Nanobody recognition of an archaeal DNA ligase D 3'-phosphoesterase domain

The surface covered by this nanobody was made mostly of strands and loops, with exposed aliphatic side chains flanked by aromatic and polar ones. It belonged to an archaeal DNA ligase D 3'-phosphoesterase domain-containing protein. All complexes were modeled and all binding outcomes predicted from them, with nothing measured.

Target sequence: MPIFVVHSHFARNHHYDLRLEFNGALKSWAVPKEPPLNHGVKRLAIQVPNHPLSYAKFQGKIKEGYGKGIVKIWDKGTFKTISKSKNKIEVNFKGRKLKGRYALVLFRKPKQWLFFKEKI

Starting nanobody: QVQLVESGGGLVQAGGSLRLSCAASGNLHGLLYMGWYRQTPGSQRELVATIGPGGGNGAGNTNYVDSVKGRFTISGDNAKNTVYLQMSSLKPEDTAVYYCNLYLVDFRRGVAYDYWGQGTQVTVSS

Predicted complex (target, then binder):
Amino acid sequence: MPIFVVHSHFARNHHYDLRLEFNGALKSWAVPKEPPLNHGVKRLAIQVPNHPLSYAKFQGKIKEGYGKGIVKIWDKGTFKTISKSKNKIEVNFKGRKLKGRYALVLFRKPKQWLFFKEKI
Amino acid sequence: QVQLVESGGGLVQAGGSLRLSCAASGNLHGLLYMGWYRQTPGSQRELVATIGPGGGNGAGNTNYVDSVKGRFTISGDNAKNTVYLQMSSLKPEDTAVYYCNLYLVDFRRGVAYDYWGQGTQVTVSS
């Protein structure tokens, strides 16, 4: 089963990083606000470069440079891919917090997505 | 604005090594990812390697295209906003113009920006 992690990064701008395992790497999005736990809430998710799988377990302090701060695991688990296209990813999360069917939908330019829990 | 200056390219024989560097300057507010891409004539730029926030701390947030794994190493000096690409065991197929990339996520505006260097030629002779 592919893994996911959500990092909470307490830096200059507190944000979350959603990371999904695809093809041996972590496809990643920076999410400025806390991921939604219920339907009816859509979050901006800005796609960032992929990360290696080993980064999924990272917690700790980044000591210098941009991104300096504390990284904590906010959620982790596995997921099933329901569908995946260039502009839409649907998954079923099996996490401690993120549970059930979620979507990432590209809404503006190649890198701006909406992340939300589906009603189903 | 943001400016990127690459250096370190040149001509090298197969099996040799080169080190590229890229210094970033300007208004660097936001979440920064840096990386190297390469391009041959008639093709699109392709990813070579990326390094994310804190990558210079040994946090393991680097990524590579398969064809360079084990031969190329990306690293950074976060204090100088500089990224390096150590290229070893070079092959003729590594010949390309190498471009530094800075990807800046602006959380206030909810957008991201790509910045590119001028490119530096790497030529690997057999």

At the outset, binder Y33 in CDR1 lay against target V48, P49 and H51, while CDR3 extended from target K111 across I46 to N13 and H15. Binder L32 met target Y66. Each mutant was made from the best design so far, called the parent, and its substitutions were kept only if it came out ahead.

(1) G30P/G54L/V105A came out far behind the starting design in the prediction. Binder V105 had rested on target I46, while the glycines had only grazed target Y66 and I62. The mutant could not be placed reliably; reduced nonpolar contact or restricted loop flexibility may have contributed.

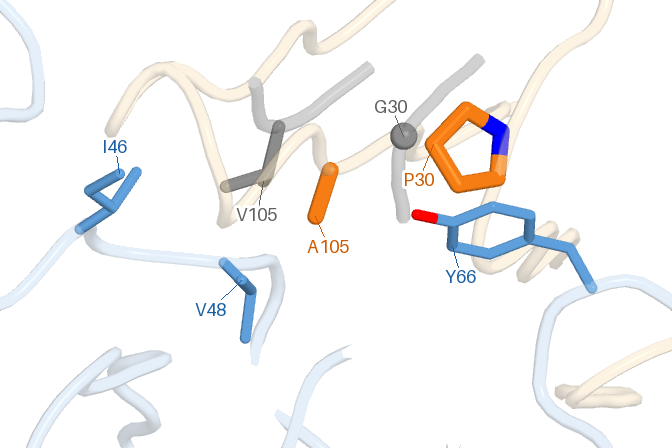
V105A and G30P, with old side chains in gray and new in orange, near target I46, V48 and Y66 in blue. Only one of the repeated predictions is pictured each time, with dashes for its possible hydrogen bonds; the text counts only contacts that most of the models share.

(2) Y103H/V105I/G110F was predicted to bind more weakly. The histidine kept the tyrosine's hydrogen bond to the target Q47 backbone but lost its packing against Q47 and P49. Binder I105 added target V48, F110 met target P32 and L44, and binder D114 formed a salt bridge with target K111. These gains were perhaps outweighed by losses, which included binder L31 leaving target H15.

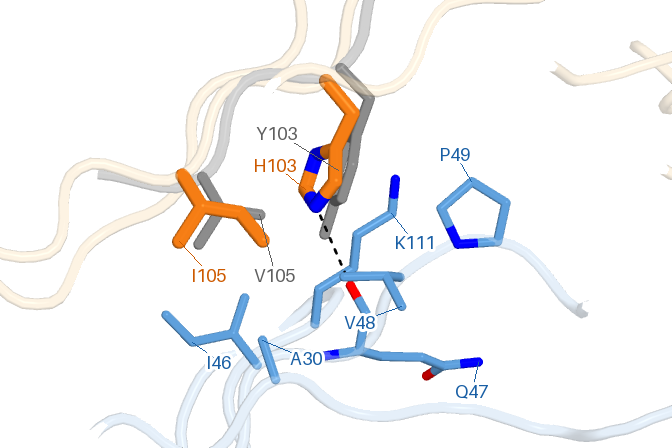
Y103H and V105I beside target I46, Q47, V48, P49 and K111.

(3) A59W/Y103L/F107V was predicted to improve binding greatly and became the parent. Binder L103 retained target V48 and K111 without the Q47 hydrogen bond, V107 retained target N13 and H15, and W59 lost alanine's contact with target F58. Elsewhere, binder N61 and N63 reached target P52 and N50, and binder D114 paired with target K111. Smaller CDR3 side chains may have let the nanobody settle differently, although no substitution was tested alone.

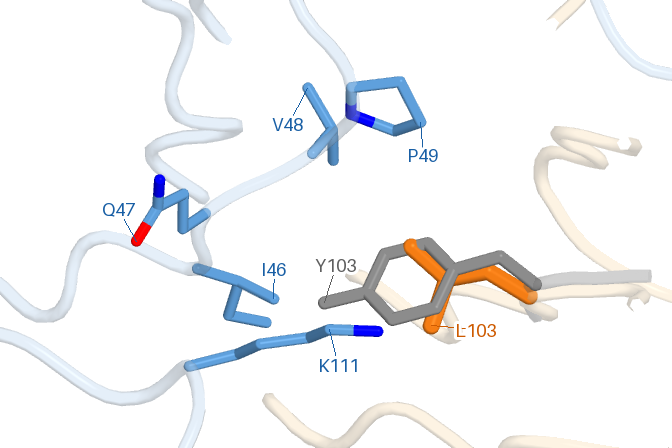
Y103L among target I46, Q47, V48, P49 and K111.

(4) H29Q/G55Y/V105I was much less likely to bind, by the model. Glutamine lost the histidine's hydrogen bond to target R12, the new tyrosine found no stable partner, and isoleucine stayed on target I46. The nanobody shifted, separating binder L28 from target Y66 and binder N61 from target P52, which may explain the decline.

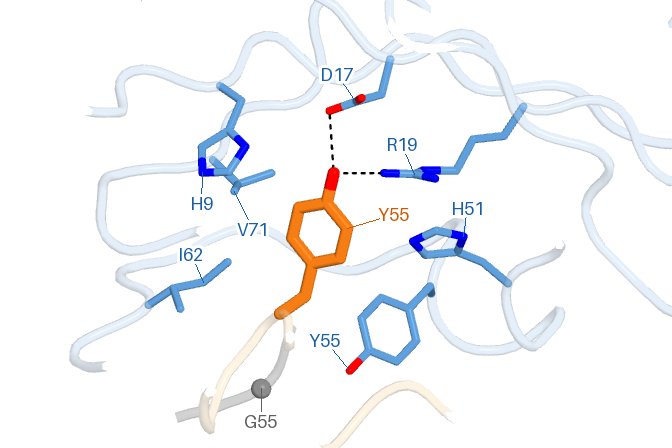
Binder G55Y with target H9, H51, Y55 and I62.

(5) L31R/L32I/Y33N fell far behind in the prediction. The original residues had covered target H15, Y66 and the patch around P49, respectively. No dependable binding orientation emerged, plausibly because arginine and asparagine replaced much of the nonpolar surface of CDR1.

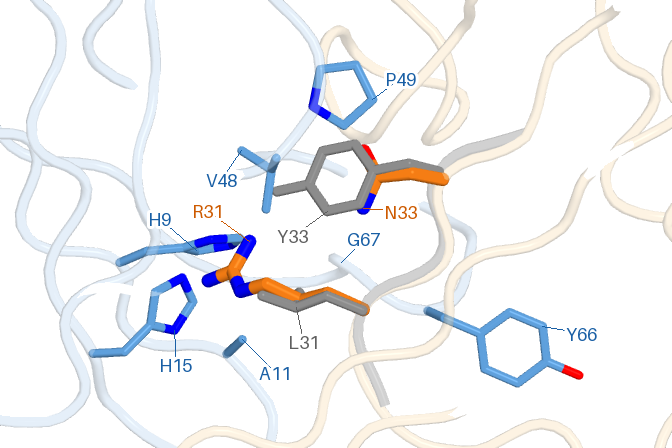
Y33N and L31R, overlaid on the parent's pose, near target H15, V48, P49 and Y66.

(6) G30S/G55R/R108A was predicted to bind more tightly and was carried forward as the parent. Binder R55 lay against target F58, where glycine had only brushed nearby residues, and A108 sat more closely on target N13 than arginine had. Binder position 30 still just grazed target Y66. Arginine's long chain and flat cationic end suit an aromatic ring, so this pairing may have shared in the gain.

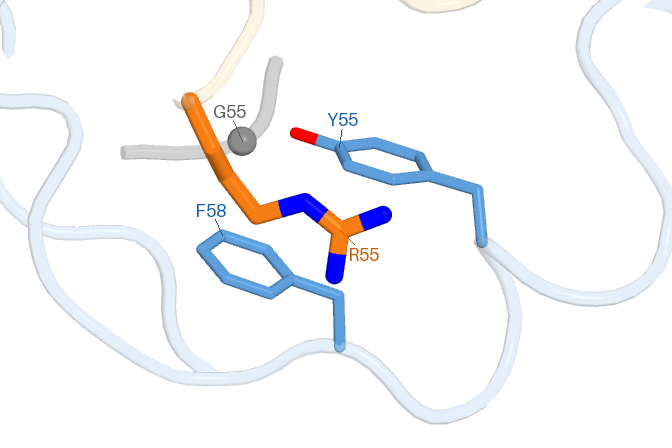
Binder G55R beside target Y55 and F58.

(7) Y33V/L103V/V111W was predicted to impair binding severely. Binder Y33 and L103 had both leaned on target V48, while V111 had skimmed target I46. The mutant's placement was uncertain, but the shorter valines may have left target V48 poorly covered.

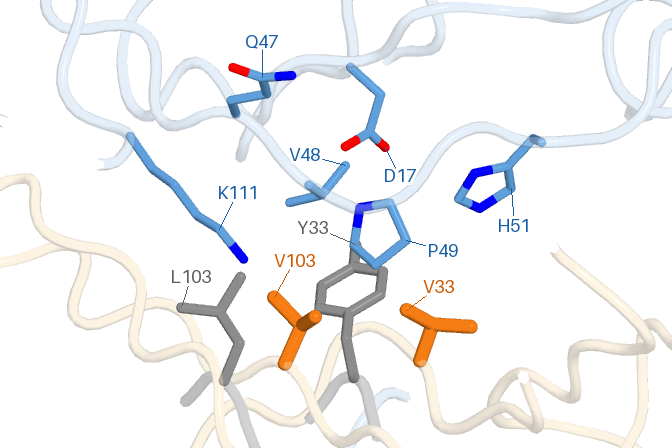
L103V and Y33V near target V48, P49, H51 and K111.

(8) With L28W/G54S/D114Q, predicted binding was far weaker. The substitutions altered the leucine on target Y66 and a glycine near target I62 and E64, and removed the charge opposite target K111. Neutral glutamine cannot form a salt bridge, which was one possible reason that no convincing complex appeared.

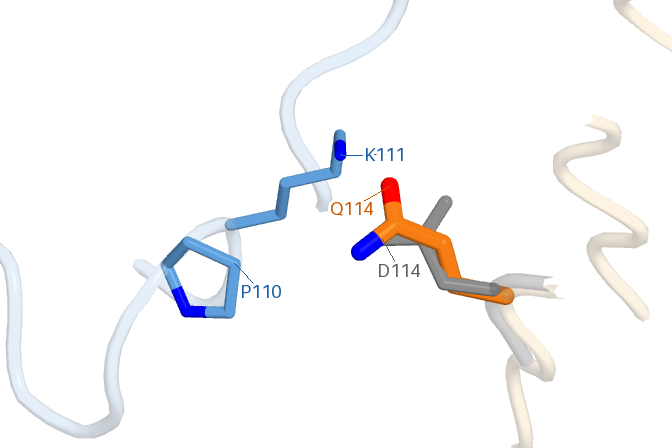
D114Q, superimposed on the parent's pose, beside target P110 and K111.

(9) The model made H29N/Y33K/G110F much less likely to bind. Binder H29 and G110 had made only glancing contacts, whereas Y33 had covered target V48 and P49. A flexible, charged lysine seemed a poor replacement for that ring, though no reliable structure supported the inference.

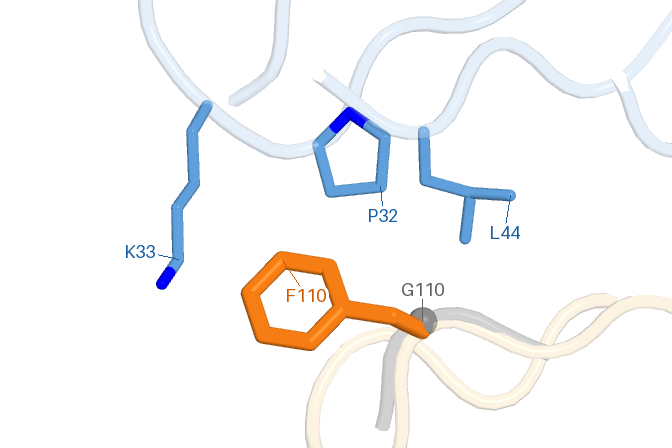
G110F, overlaid on the parent's pose, near target P32, K33 and L44.

(10) L103G/V107L/G110I came out far behind in the prediction. Glycine removed the side chain spanning target V48 and K111, while the other substitutions added bulk near target H15 and P32. Either a cavity or crowding could have accounted for the lack of a well-defined complex.

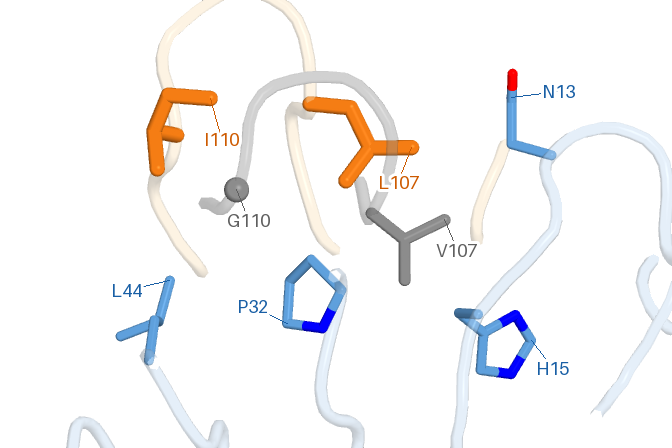
V107L and G110I, placed in the parent's pose, with target N13, H15, P32 and L44.

(11) Y33F/G56R/L103I was predicted to bind much more weakly. Binder G56 had lain lightly against target E64, and the other two positions against target V48. Deleting a hydroxyl and moving a branch point are conservative changes, so either the fit there was exacting or the arginine disturbed CDR2. The complex was too uncertain to distinguish these readings.

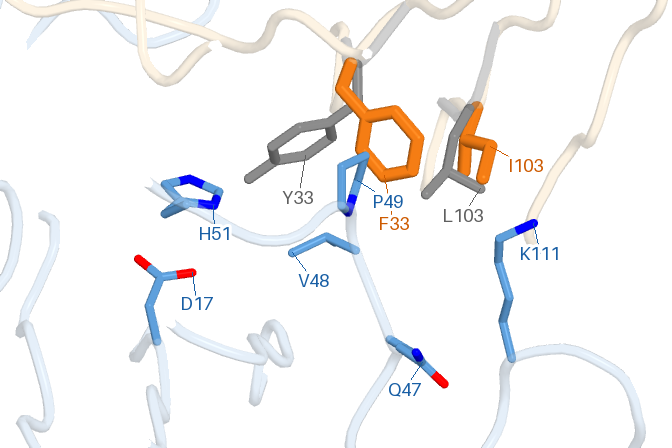
Y33F and L103I, overlaid on the parent's pose, near target D17, V48, P49 and K111.

(12) For H29I/V107W/V111F, the model predicted greatly impaired binding. Binder V107 had fitted against target N13 and H15, while H29 and V111 had been peripheral. The mutant had no clear placement; two added rings may have overfilled the space around CDR3.

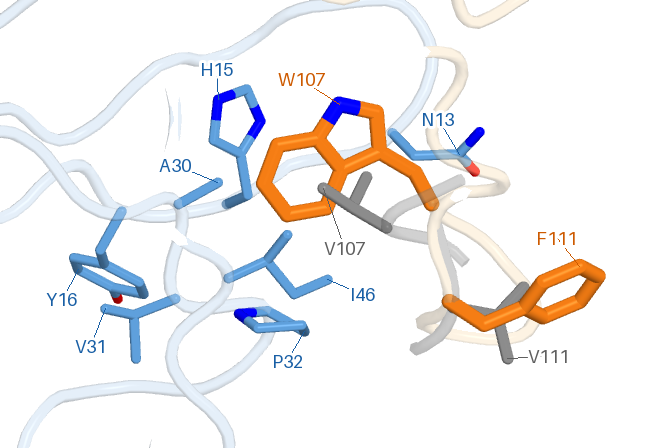
V107W and V111F, set in the parent's pose, with target N13, H15, P32 and I46.

(13) L32F/Y33F/G54L was far less likely to bind, by the model. It enlarged the residue on target Y66, removed the hydroxyl from the ring on target V48 and P49, and replaced a glycine near target I62. No trustworthy arrangement resulted, suggesting that added hydrophobicity was no substitute for fit.

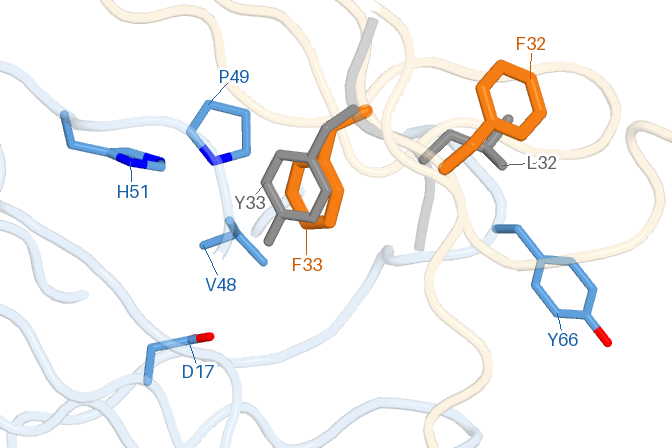
Y33F and L32F near target V48, P49, H51 and Y66.

(14) L28F/L31F/Y33F trailed far behind the parent in the prediction. The leucines had contacted target Y66 and H15, and the tyrosine target V48 and P49. Rigid rings may have fitted worse than leucine, or the hydroxyl may have mattered; the poorly defined complex left this open.

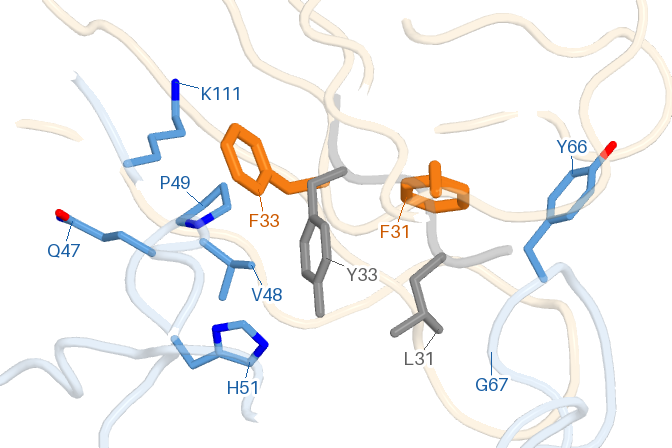
Y33F and L31F, superimposed on the parent's pose, near target V48, P49, H51 and Y66.

(15) L28H/L32V/V105A was predicted to bind far more weakly. Binder V32 stayed on target Y66, but H28 scarcely reached it, A105 only skimmed target I46 and V48, and V107 left target N13. New contacts from binder W59 and N81 to target Y66 apparently could not offset the thinner aliphatic packing.

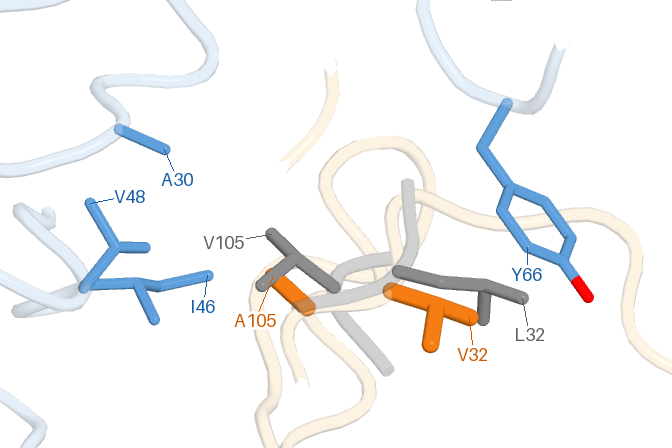
V105A and L32V with target A30, I46, V48 and Y66.

(16) L32P/G54L/N57P greatly impaired predicted binding. Binder L32 had rested on target Y66, while G54 and N57 had lightly touched the region of target E64. Proline restricts the backbone and lacks an amide hydrogen, so distorted loops may explain why no reliable orientation was found.

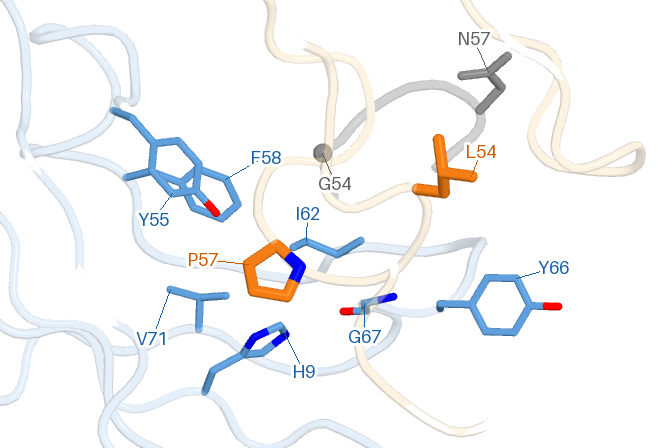
N57P and G54L, overlaid on the parent's pose, near target F58, I62, Y66 and G67.

(17) G58Y/G110A/V111G came out behind in the prediction. Binder Y58 spread over target E64, G65 and Y66, where glycine had made little contact, and positions 110 and 111 remained marginal. Binder G56 gained a backbone hydrogen bond with target K63 and V107 reached target P32, although A108 left target N13. These contacts did not readily explain the decline.

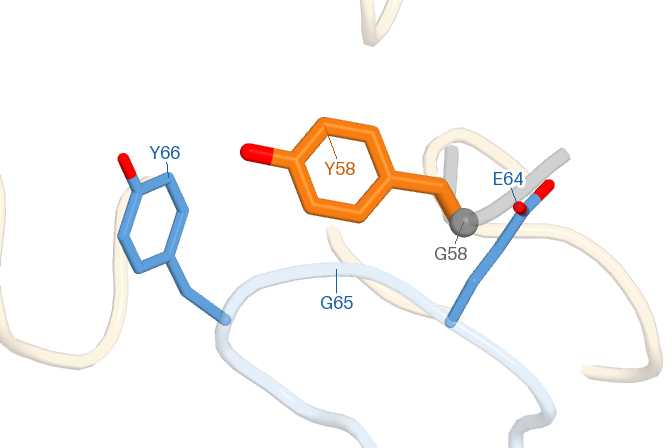
Binder G58Y beside target E64, G65 and Y66.

The best design was mutant 6, which combined A59W/Y103L/F107V with G30S/G55R/R108A. It came out far ahead of the start in the prediction, with a confidently modeled interface.

Final nanobody: QVQLVESGGGLVQAGGSLRLSCAASGNLHSLLYMGWYRQTPGSQRELVATIGPGRGNGWGNTNYVDSVKGRFTISGDNAKNTVYLQMSSLKPEDTAVYYCNLLLVDVARGVAYDYWGQGTQVTVSS

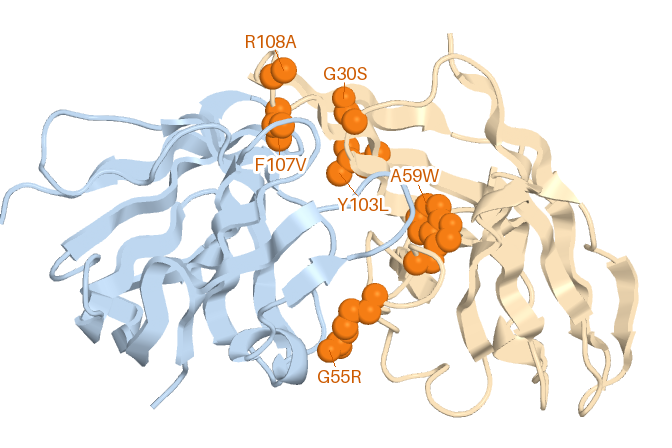
The final complex, with the target in pale blue, the binder in pale orange and side chains changed from the start as orange spheres.

The predictions favored closely fitted coverage of target I46, V48 and P49 by binder Y33, T50, L103, V105 and A112. Around this center, they favored binder leucines 28 and 32 on target Y66, leucine 31 on target H15, and compact V107 and A108 by target N13. Binder R55 supplied a long side chain for target F58, D114 an acid for target K111, and framework N61 and N63 covered the stretch from target N50 to Y55.

The predictions disfavored every mutant that replaced binder Y33, even with phenylalanine, or altered V105, the CDR1 leucines, G54 or G110. Valine, isoleucine or glycine at binder position 103 and renewed bulk at 107 also accompanied large losses. Because substitutions always came together, these preferences remained inferences, but they pointed toward preserving shape and loop glycines over simply adding large side chains.